Minibinder design against an Enterobacteriaceae ankyrin repeat domain-containing protein

Target sequence: MSNIIMLSESNNDNGELVYVDNNLLTKFIEDFENKSIDENNYPKYYEALMNTVYEKPSLDHFGNIDNDFNAISILTSDAFYRVDMNAFKTGETDEYGDHIYSYDFSLQKNSIFNKDYLFDDEKVIQDFILENLEEKNNDELRDFLENNPEALHYTQSSKIADFLLDSGVNPEVNNYRMCNALEERLFNCNNQPKNNFMGEDMLIMKKLIDHGVDYQRVLNVLPDNVKSYAIQNEQENILSKIESENNEPKRKPRI

Starting binder: SEQEELYRFFFEKDEQGYNEVQEQLDNLDEDDVEEREKLLRRLVTLTRYIMYFAPQIEIIEEQQ

Predicted starting complex, target first:
Amino acid sequence: MSNIIMLSESNNDNGELVYVDNNLLTKFIEDFENKSIDENNYPKYYEALMNTVYEKPSLDHFGNIDNDFNAISILTSDAFYRVDMNAFKTGETDEYGDHIYSYDFSLQKNSIFNKDYLFDDEKVIQDFILENLEEKNNDELRDFLENNPEALHYTQSSKIADFLLDSGVNPEVNNYRMCNALEERLFNCNNQPKNNFMGEDMLIMKKLIDHGVDYQRVLNVLPDNVKSYAIQNEQENILSKIESENNEPKRKPRI
Amino acid sequence: SEQEELYRFFFEKDEQGYNEVQEQLDNLDEDDVEEREKLLRRLVTLTRYIMYFAPQIEIIEEQQ
Repeated sequence: MSNIIMLSESNNDNGELVYVDNNLLTKFIEDFENKSIDENNYPKYYEALMNTVYEKPSLDHFGNIDNDFNAISILTSDAFYRVDMNAFKTGETDEYGDHIYSYDFSLQKNSIFNKDYLFDDEKVIQDFILENLEEKNNDELRDFLENNPEALHYTQSSKIADFLLDSGVNPEVNNYRMCNALEERLFNCNNQPKNNFMGEDMLIMKKLIDHGVDYQRVLNVLPDNVKSYAIQNEQENILSKIESENNEPKRKPRI
Repeated sequence: SEQEELYRFFFEKDEQGYNEVQEQLDNLDEDDVEEREKLLRRLVTLTRYIMYFAPQIEIIEEQQ
């Protein structure tokens, strides 16, 4: 199965989405998991992935790094992998007068759904994630959800949110910030104008309300169209409950 | 105001989260290096949020 990669340079946000040969990616992930990525193999991985993305190599072995930061970000079907490389001048120079650098590598393996790096805000990435989710058997899906407990909290796709909710993901489960999926999404939407009525976040909030998430503690601060939806949904649930109680069939007690 | 109410809500949540993660860290087996690193990163994030929100709502939660 293909995977999606992103390359970043010097905090540059122009990473490209490219499907990668499984052999190259398998080797990179193996070295990542063994914590054996260093100055000896990182430039080779970066160059090989850069050739895949841009069809034009632009780095040599750290001698051409104009900035103090590079990163490799890889989205797989199972996790988000990131390697940050930071270069620091030692204060020494070589025999040609060029600066000698030391390097620090930060390796992070994260949930696919991460508040600090929202991969699924583009349709191509959303389709990739959803297709991989739909192909999972029950055991694979269970393992995925256990490793991605904040999927509903952070997904930028209403289609992925539908899949998760239809698969039985509980919108009331708190993340480590003690927020349910609606409350955490409200935090992330606080950076947007209050009158943004048709954003994907607003659609997902309504879906969470449809699935019974508790909104009462944040009702006063919900965006107006979500607040109105919650009130209407509550009225419809009250009416449906009254009708069901009037027409409820008799049930035999279980012995 | 709505903005102050929102800041207070998240401040209280992040304080609760800090206490929960700290308890998990205190009970964690030292051999579980990956889980320990994850919990430490969460404490850093929670501390950063708490320190951001406290001045906004004029609530003083002193750390030594």

All structures and outcomes described here are computational predictions, and none has been checked by experiment.

Round 1. Four binder mutations, E to F at position 2, Q to L at 16, V to F at 21 and R to I at 42, sharply decreased predicted affinity relative to the starting design, which served as the reference. E2 had grazed target N220 and V221, Q16 had rested on target M178, and R42 on target Y176; V21 had no lasting contact. All four replacements were hydrophobic, but the variant could not be placed reliably, leaving their separate effects unknown.

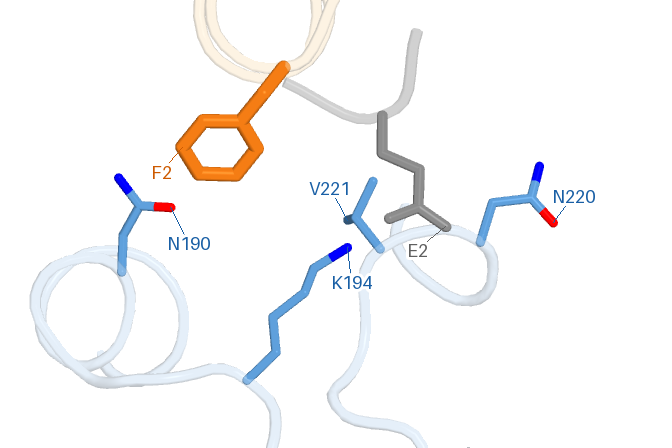
E to F at position 2, overlaid on the earlier pose near target N220 and V221, with the old side chain gray, the new one orange and target residues blue. Here and below, any dashes link polar atoms that lie close in one sampled model; the description keeps to bonds found in a majority of the models.

Round 2. With G to F at position 17 and Y to F at 49, the binder was predicted to bind much more weakly, and the reference stood. G17 had lain at the edge of target Y176 and M178, while Y49 had packed against target K115, R177 and F187. No dependable pose emerged. A ring may have been too large for the glycine's space, or the tyrosine hydroxyl may have mattered.

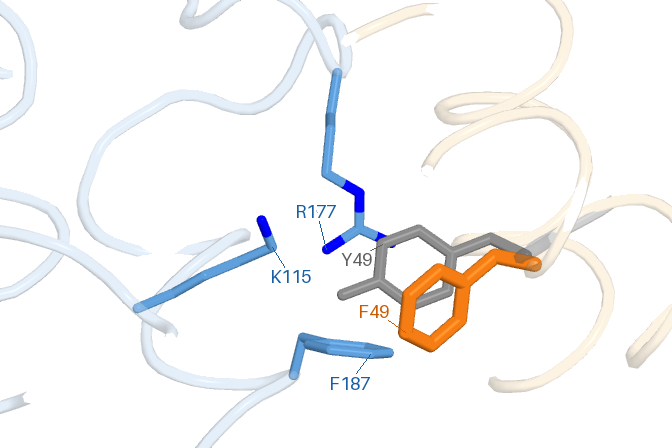
Y to F at position 49, overlaid on the earlier pose with target K115, R177 and F187.

Round 3. The mutations were Q to D at position 3, K to Y at 13, G to M at 17 and F to V at 53. The modelled interaction became far weaker, with no settled binding geometry. K13 had hydrogen-bonded to the target's M178 backbone and packed on M178 and C179, and F53 had leaned on target F187; Q3 had no regular partner. Tyrosine lacks lysine's flexibility and valine has less reach than phenylalanine, so either contact could have suffered. Position 17 had also been enlarged again.

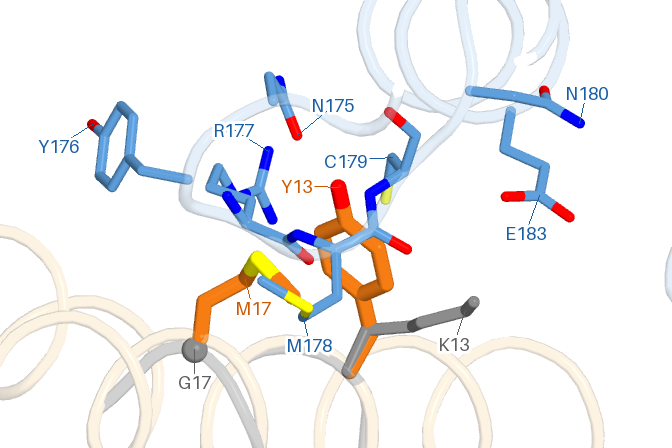
K to Y at position 13 and G to M at 17, overlaid on the earlier pose near target Y176, R177, M178 and C179.

Round 4. D to G at position 14 and T to W at 45 lowered predicted affinity steeply and left the pose uncertain. D14 had formed a salt bridge with target R177, which glycine cannot make, and glycine also tends to loosen a helix. T45 had only brushed target K115 and Y176, where tryptophan may have been too bulky. The starting design remained the reference.

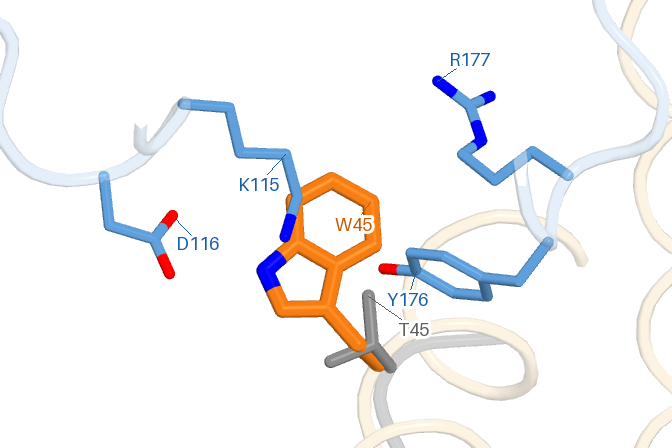
T to W at position 45, overlaid on the earlier pose beside target K115, D116, Y176 and R177.

Round 5. K to R at position 13 and R to Y at 42 increased predicted affinity, and this variant became the reference. Y42 packed on target Y176 as the arginine had, possibly with a better fit between two aromatic rings. R13 kept the contact with target C179 but lost those with M178 in this model, and still held a positive charge near target R217. The contacts therefore offered no clear explanation for the gain.

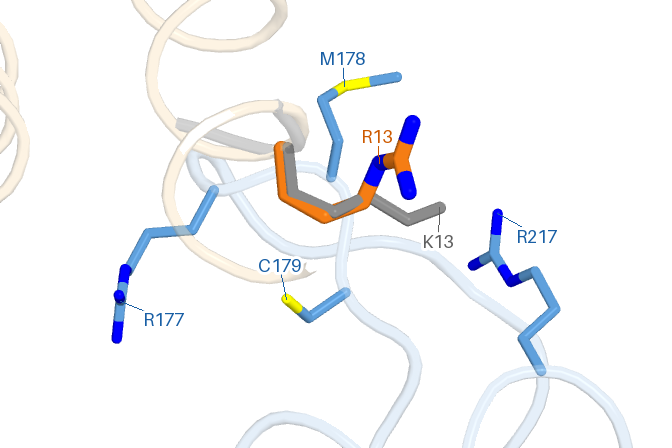
K to R at position 13, with the old binder laid onto the new pose near target M178, C179 and R217.

Round 6. Changing E to S at position 5, F to N at 9, R to I at 48 and Y to W at 49 made the modelled interaction much weaker. In the reference, E5 lay against target V221, F9 against target E183, R217 and V218, and Y49 against target R177 and F187; R48 had no stable contact. The variant found no convincing placement. Small, polar asparagine probably could not replace the packing of F9, and the larger ring at 49 may have fitted poorly.

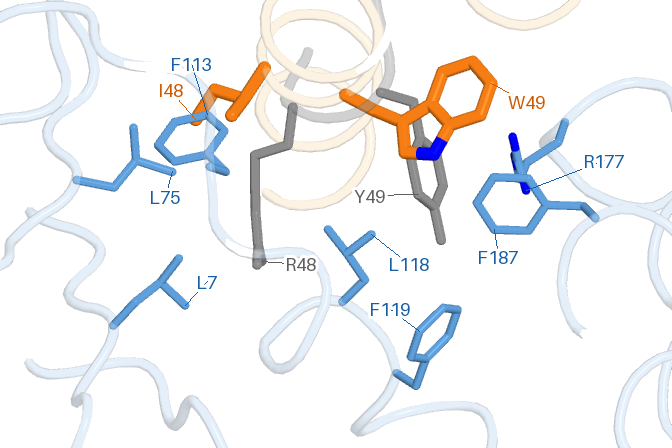
R to I at position 48 and Y to W at 49, overlaid on the earlier pose with target L118, F119, R177 and F187.

Round 7. A variant with L to R at position 6, L to V at 46, R to Y at 48 and Y to T at 52 was predicted to bind far more weakly and was dropped. L6 had nestled among target L186, N190 and V221, and L46 against target Y176 and R177, whereas positions 48 and 52 made little or no contact. With the pose unresolved, plausible causes were a charge in the largely nonpolar site at 6 and a shorter side chain at 46.

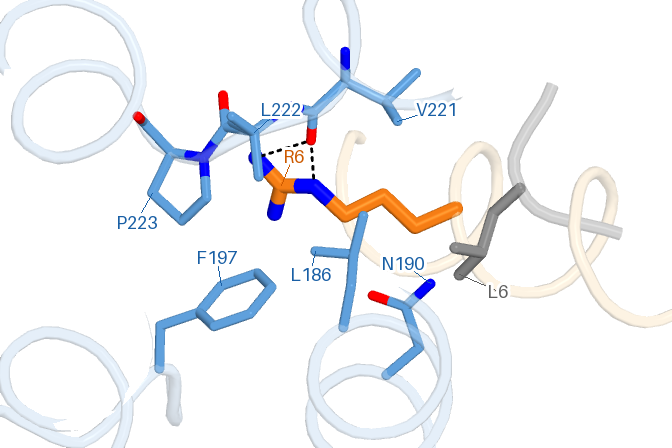
L to R at position 6, with target L186, N190 and V221.

Round 8. E to K at position 2 and Q to L at 16 strengthened the modelled interaction, and both entered the reference. The pose shifted, and position 2 stayed against target V221 while exchanging a salt bridge with target K227 for one with target D224. L16 packed on target M178 as glutamine had, offering methionine a more hydrophobic partner. Either mutation could have supplied the gain. Leucine at 16 had also appeared in round 1, a reminder that a group's outcome does not judge each member.

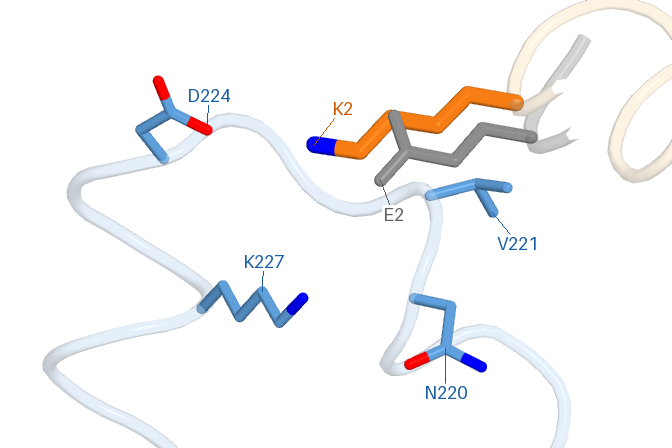
E to K at position 2, with target V221, D224 and K227.

Round 9. Predicted affinity fell sharply with K to R at position 2, F to L at 9, F to H at 10 and R to Q at 13. R2 preserved the lysine's contacts, but the binder moved. Position 9 left target E183, R217 and V218 for F187 and V221. F10 had packed on target C179, L186 and F187; H10 kept only F187 of these and hydrogen-bonded to target R177 and N190. R13 had regained the M178 backbone bond in the reference, and Q13 kept it while adding bonds to the target's R177 backbone and R217. Binder Q3 and L6 also gained contacts, but Y49 and F53 both lost target F187. The extra hydrogen bonds apparently could not make up for the disrupted aromatic packing.

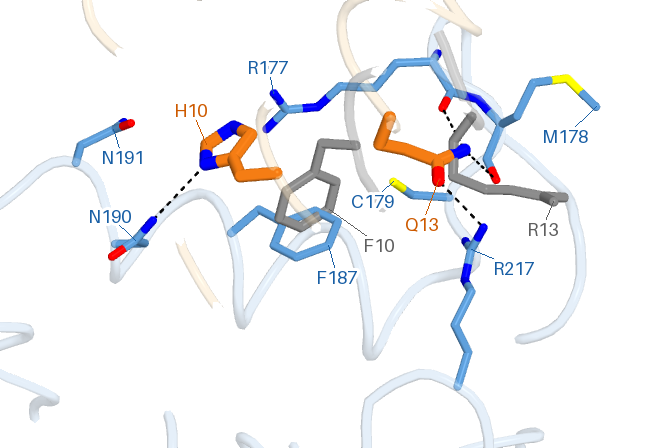
R to Q at position 13 and F to H at 10, with target R177, M178, F187, N190 and R217.

Round 10. F to Y at position 9 and L to F at 46 greatly weakened the modelled interaction, and no trustworthy pose remained. F9 had sat against target E183, R217 and V218, and L46 against target Y176 and R177. Both mutations were chemically modest but added bulk, suggesting that at least one site had little room to spare.

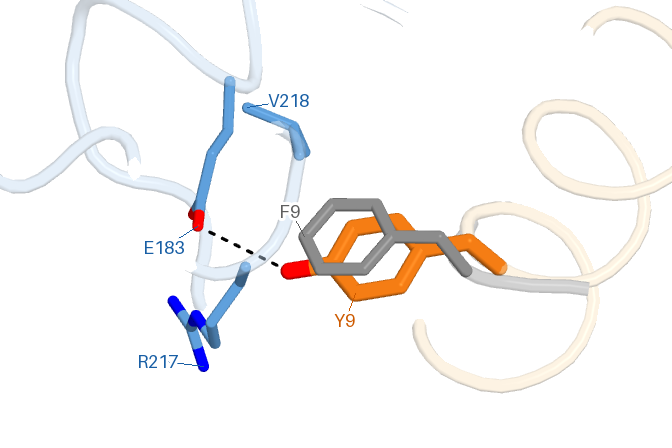
F to Y at position 9, with target E183, R217 and V218.

Round 11. The binder carried F to Y at position 9, F to W at 10, R to K at 13 and Y to R at 42, and its predicted affinity decreased markedly. The last two mutations undid round 5 beside target M178, C179 and Y176. The first two enlarged the rings facing target V218 and F187, which may have crowded the interface. Its position on the target was too uncertain to separate these effects.

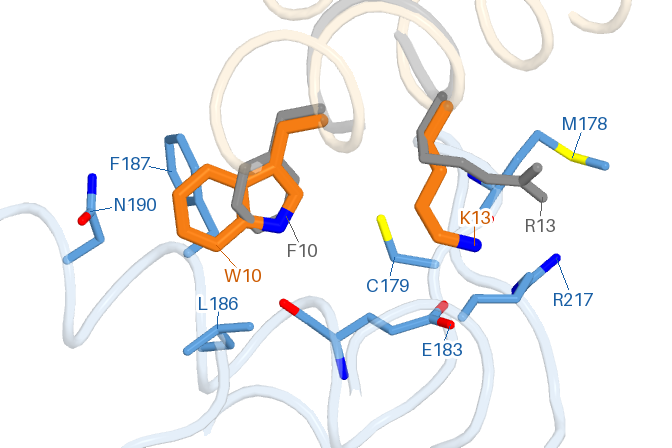
R to K at position 13 and F to W at 10, overlaid on the earlier pose near target M178, C179, L186 and F187.

Round 12. E to P at position 5, F to P at 9, R to S at 13 and F to M at 53 gave much weaker predicted binding and no well-defined complex. E5 had only skimmed target N220 and V221, but prolines at 5 and 9 probably distorted the first helix, since proline cannot donate a backbone hydrogen bond. Serine was also likely too short to reach target M178, and methionine removed a ring facing target F187.

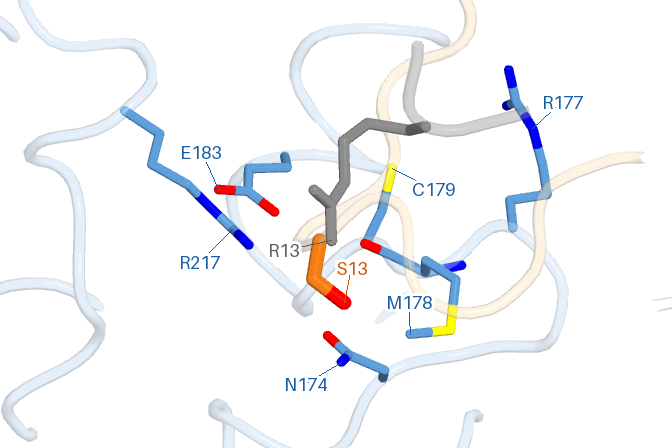
R to S at position 13, overlaid on the earlier pose near target M178, C179 and R217.

Round 13. After L to E at position 6, Y to A at 7, R to E at 13 and Y to I at 49, the modelled interaction was far weaker and the pose unreliable. Glutamate at 13 might have complemented target R217, but any such benefit was hidden. The variant also put a charge where L6 had met target L186 and V221, and removed the Y49 ring from target R177 and F187. Y7 had made only slight contact with target N190.

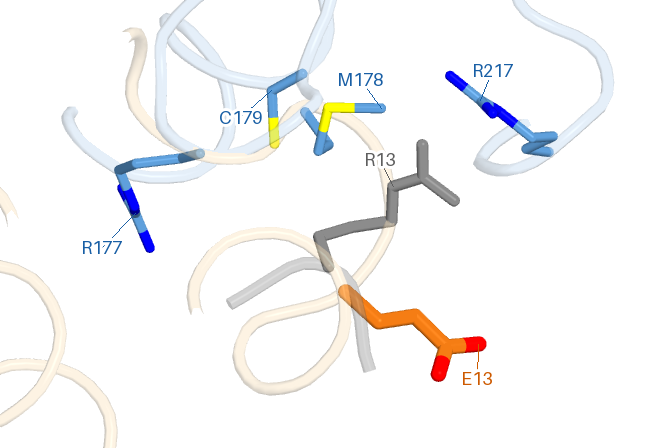
R to E at position 13, overlaid on the earlier pose with target R177, M178, C179 and R217.

Round 14. Y to W at position 7 and Y to F at 42 caused a large decrease in predicted affinity, so the round 8 reference stayed. In a shifted pose, W7 lost the tyrosine's light touch on target N190, while F42 kept target Y176 and added target F119. These small contact changes did not account for so large a loss.

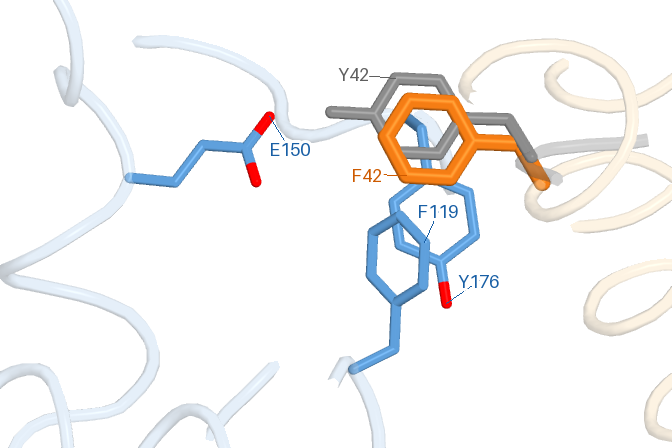
Y to F at position 42, with target F119, E150 and Y176.

Round 15. With E to I at position 5, R to Q at 13, L to Y at 16 and R to K at 41, the binder was expected to bind much more weakly, and its placement was unclear. E5 had been marginal and R41 had no consistent partner, whereas R13 and L16 both packed on target M178. Altering both neighbours of that methionine may have been costly, although no variant isolated either mutation.

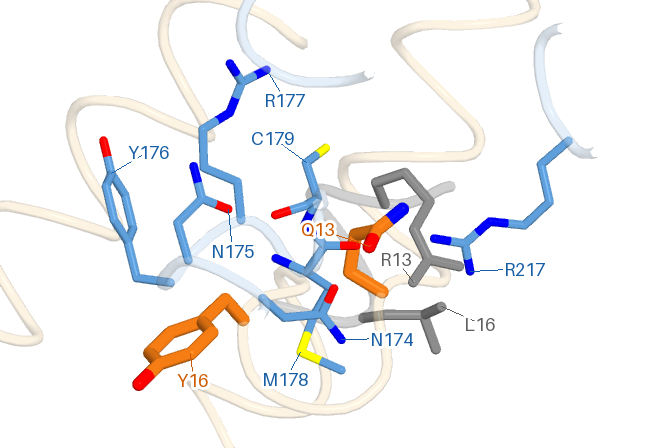
R to Q at position 13 and L to Y at 16, overlaid on the earlier pose near target M178, C179 and R217.

Round 16. E to V at position 20, V to A at 44, T to D at 45 and A to G at 54 produced a binder predicted to bind more tightly, and all four were kept. T45 had packed on target Y176; D45 retained that packing and added a hydrogen bond to Y176 and a salt bridge with target K115. V20 gained a faint contact with target M178, while positions 44 and 54 stayed clear of the target. The aspartate was the likeliest contributor, though it was never tried alone.

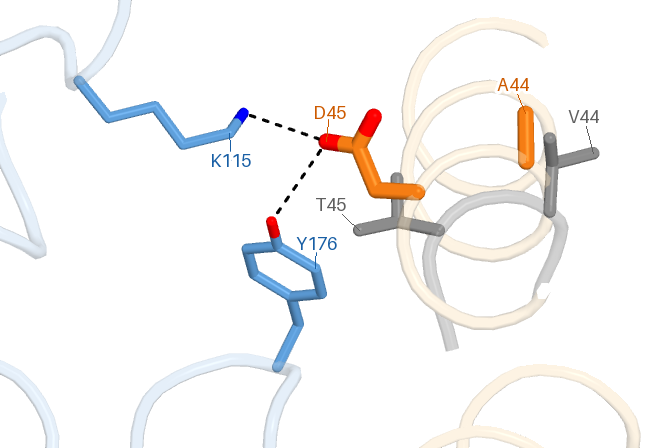
T to D at position 45 and V to A at 44, with target K115 and Y176.

The round 16 design was the best overall. It combined the mutations from rounds 5, 8 and 16, had a confidently modelled interface, and was predicted to bind far more tightly than the starting design.

Final binder: SKQEELYRFFFERDELGYNVVQEQLDNLDEDDVEEREKLLRYLADLTRYIMYFGPQIEIIEEQQ

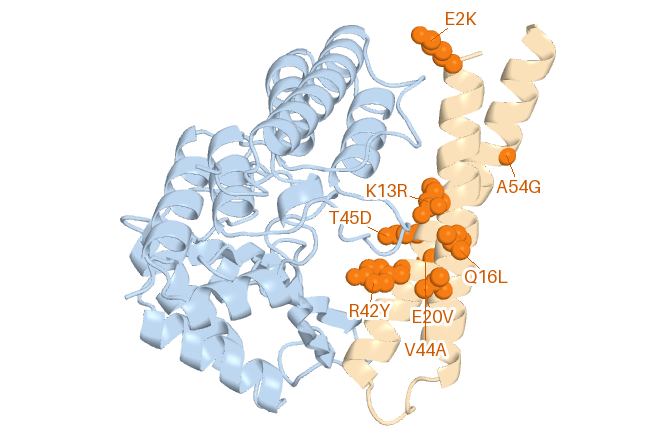
The whole final complex, with the target pale blue, the binder pale orange and side chains that differ from the start as orange spheres.

The predictions favored keeping a hydrophobic and aromatic core. On the binder's first helix, this meant L6 against target L186, N190 and V221, F9 against target E183, R217 and V218, and F10 against target C179 and F187. On the second, it meant L46 against target Y176 and R177, with Y49 and F53 covering target F187.

Around that core, they favored binder R13 reaching the target's M178 backbone despite the nearby R217, L16 on target M178, and Y42 on target Y176. Short acidic side chains suited the target's positive loop residues, with binder D14 paired to R177 and D45 to K115. Binder K2 was retained too, although its salt bridge with target D224 did not persist in the final model.

The predictions disfavored variants with a charge at binder position 6, replacements for the core rings, bulk at 17, tryptophan at 45 or prolines in the first helix. Because mutations always came in groups, these are cautions rather than rules for single positions. The favored designs left the core intact and adjusted packing and charge around its edge.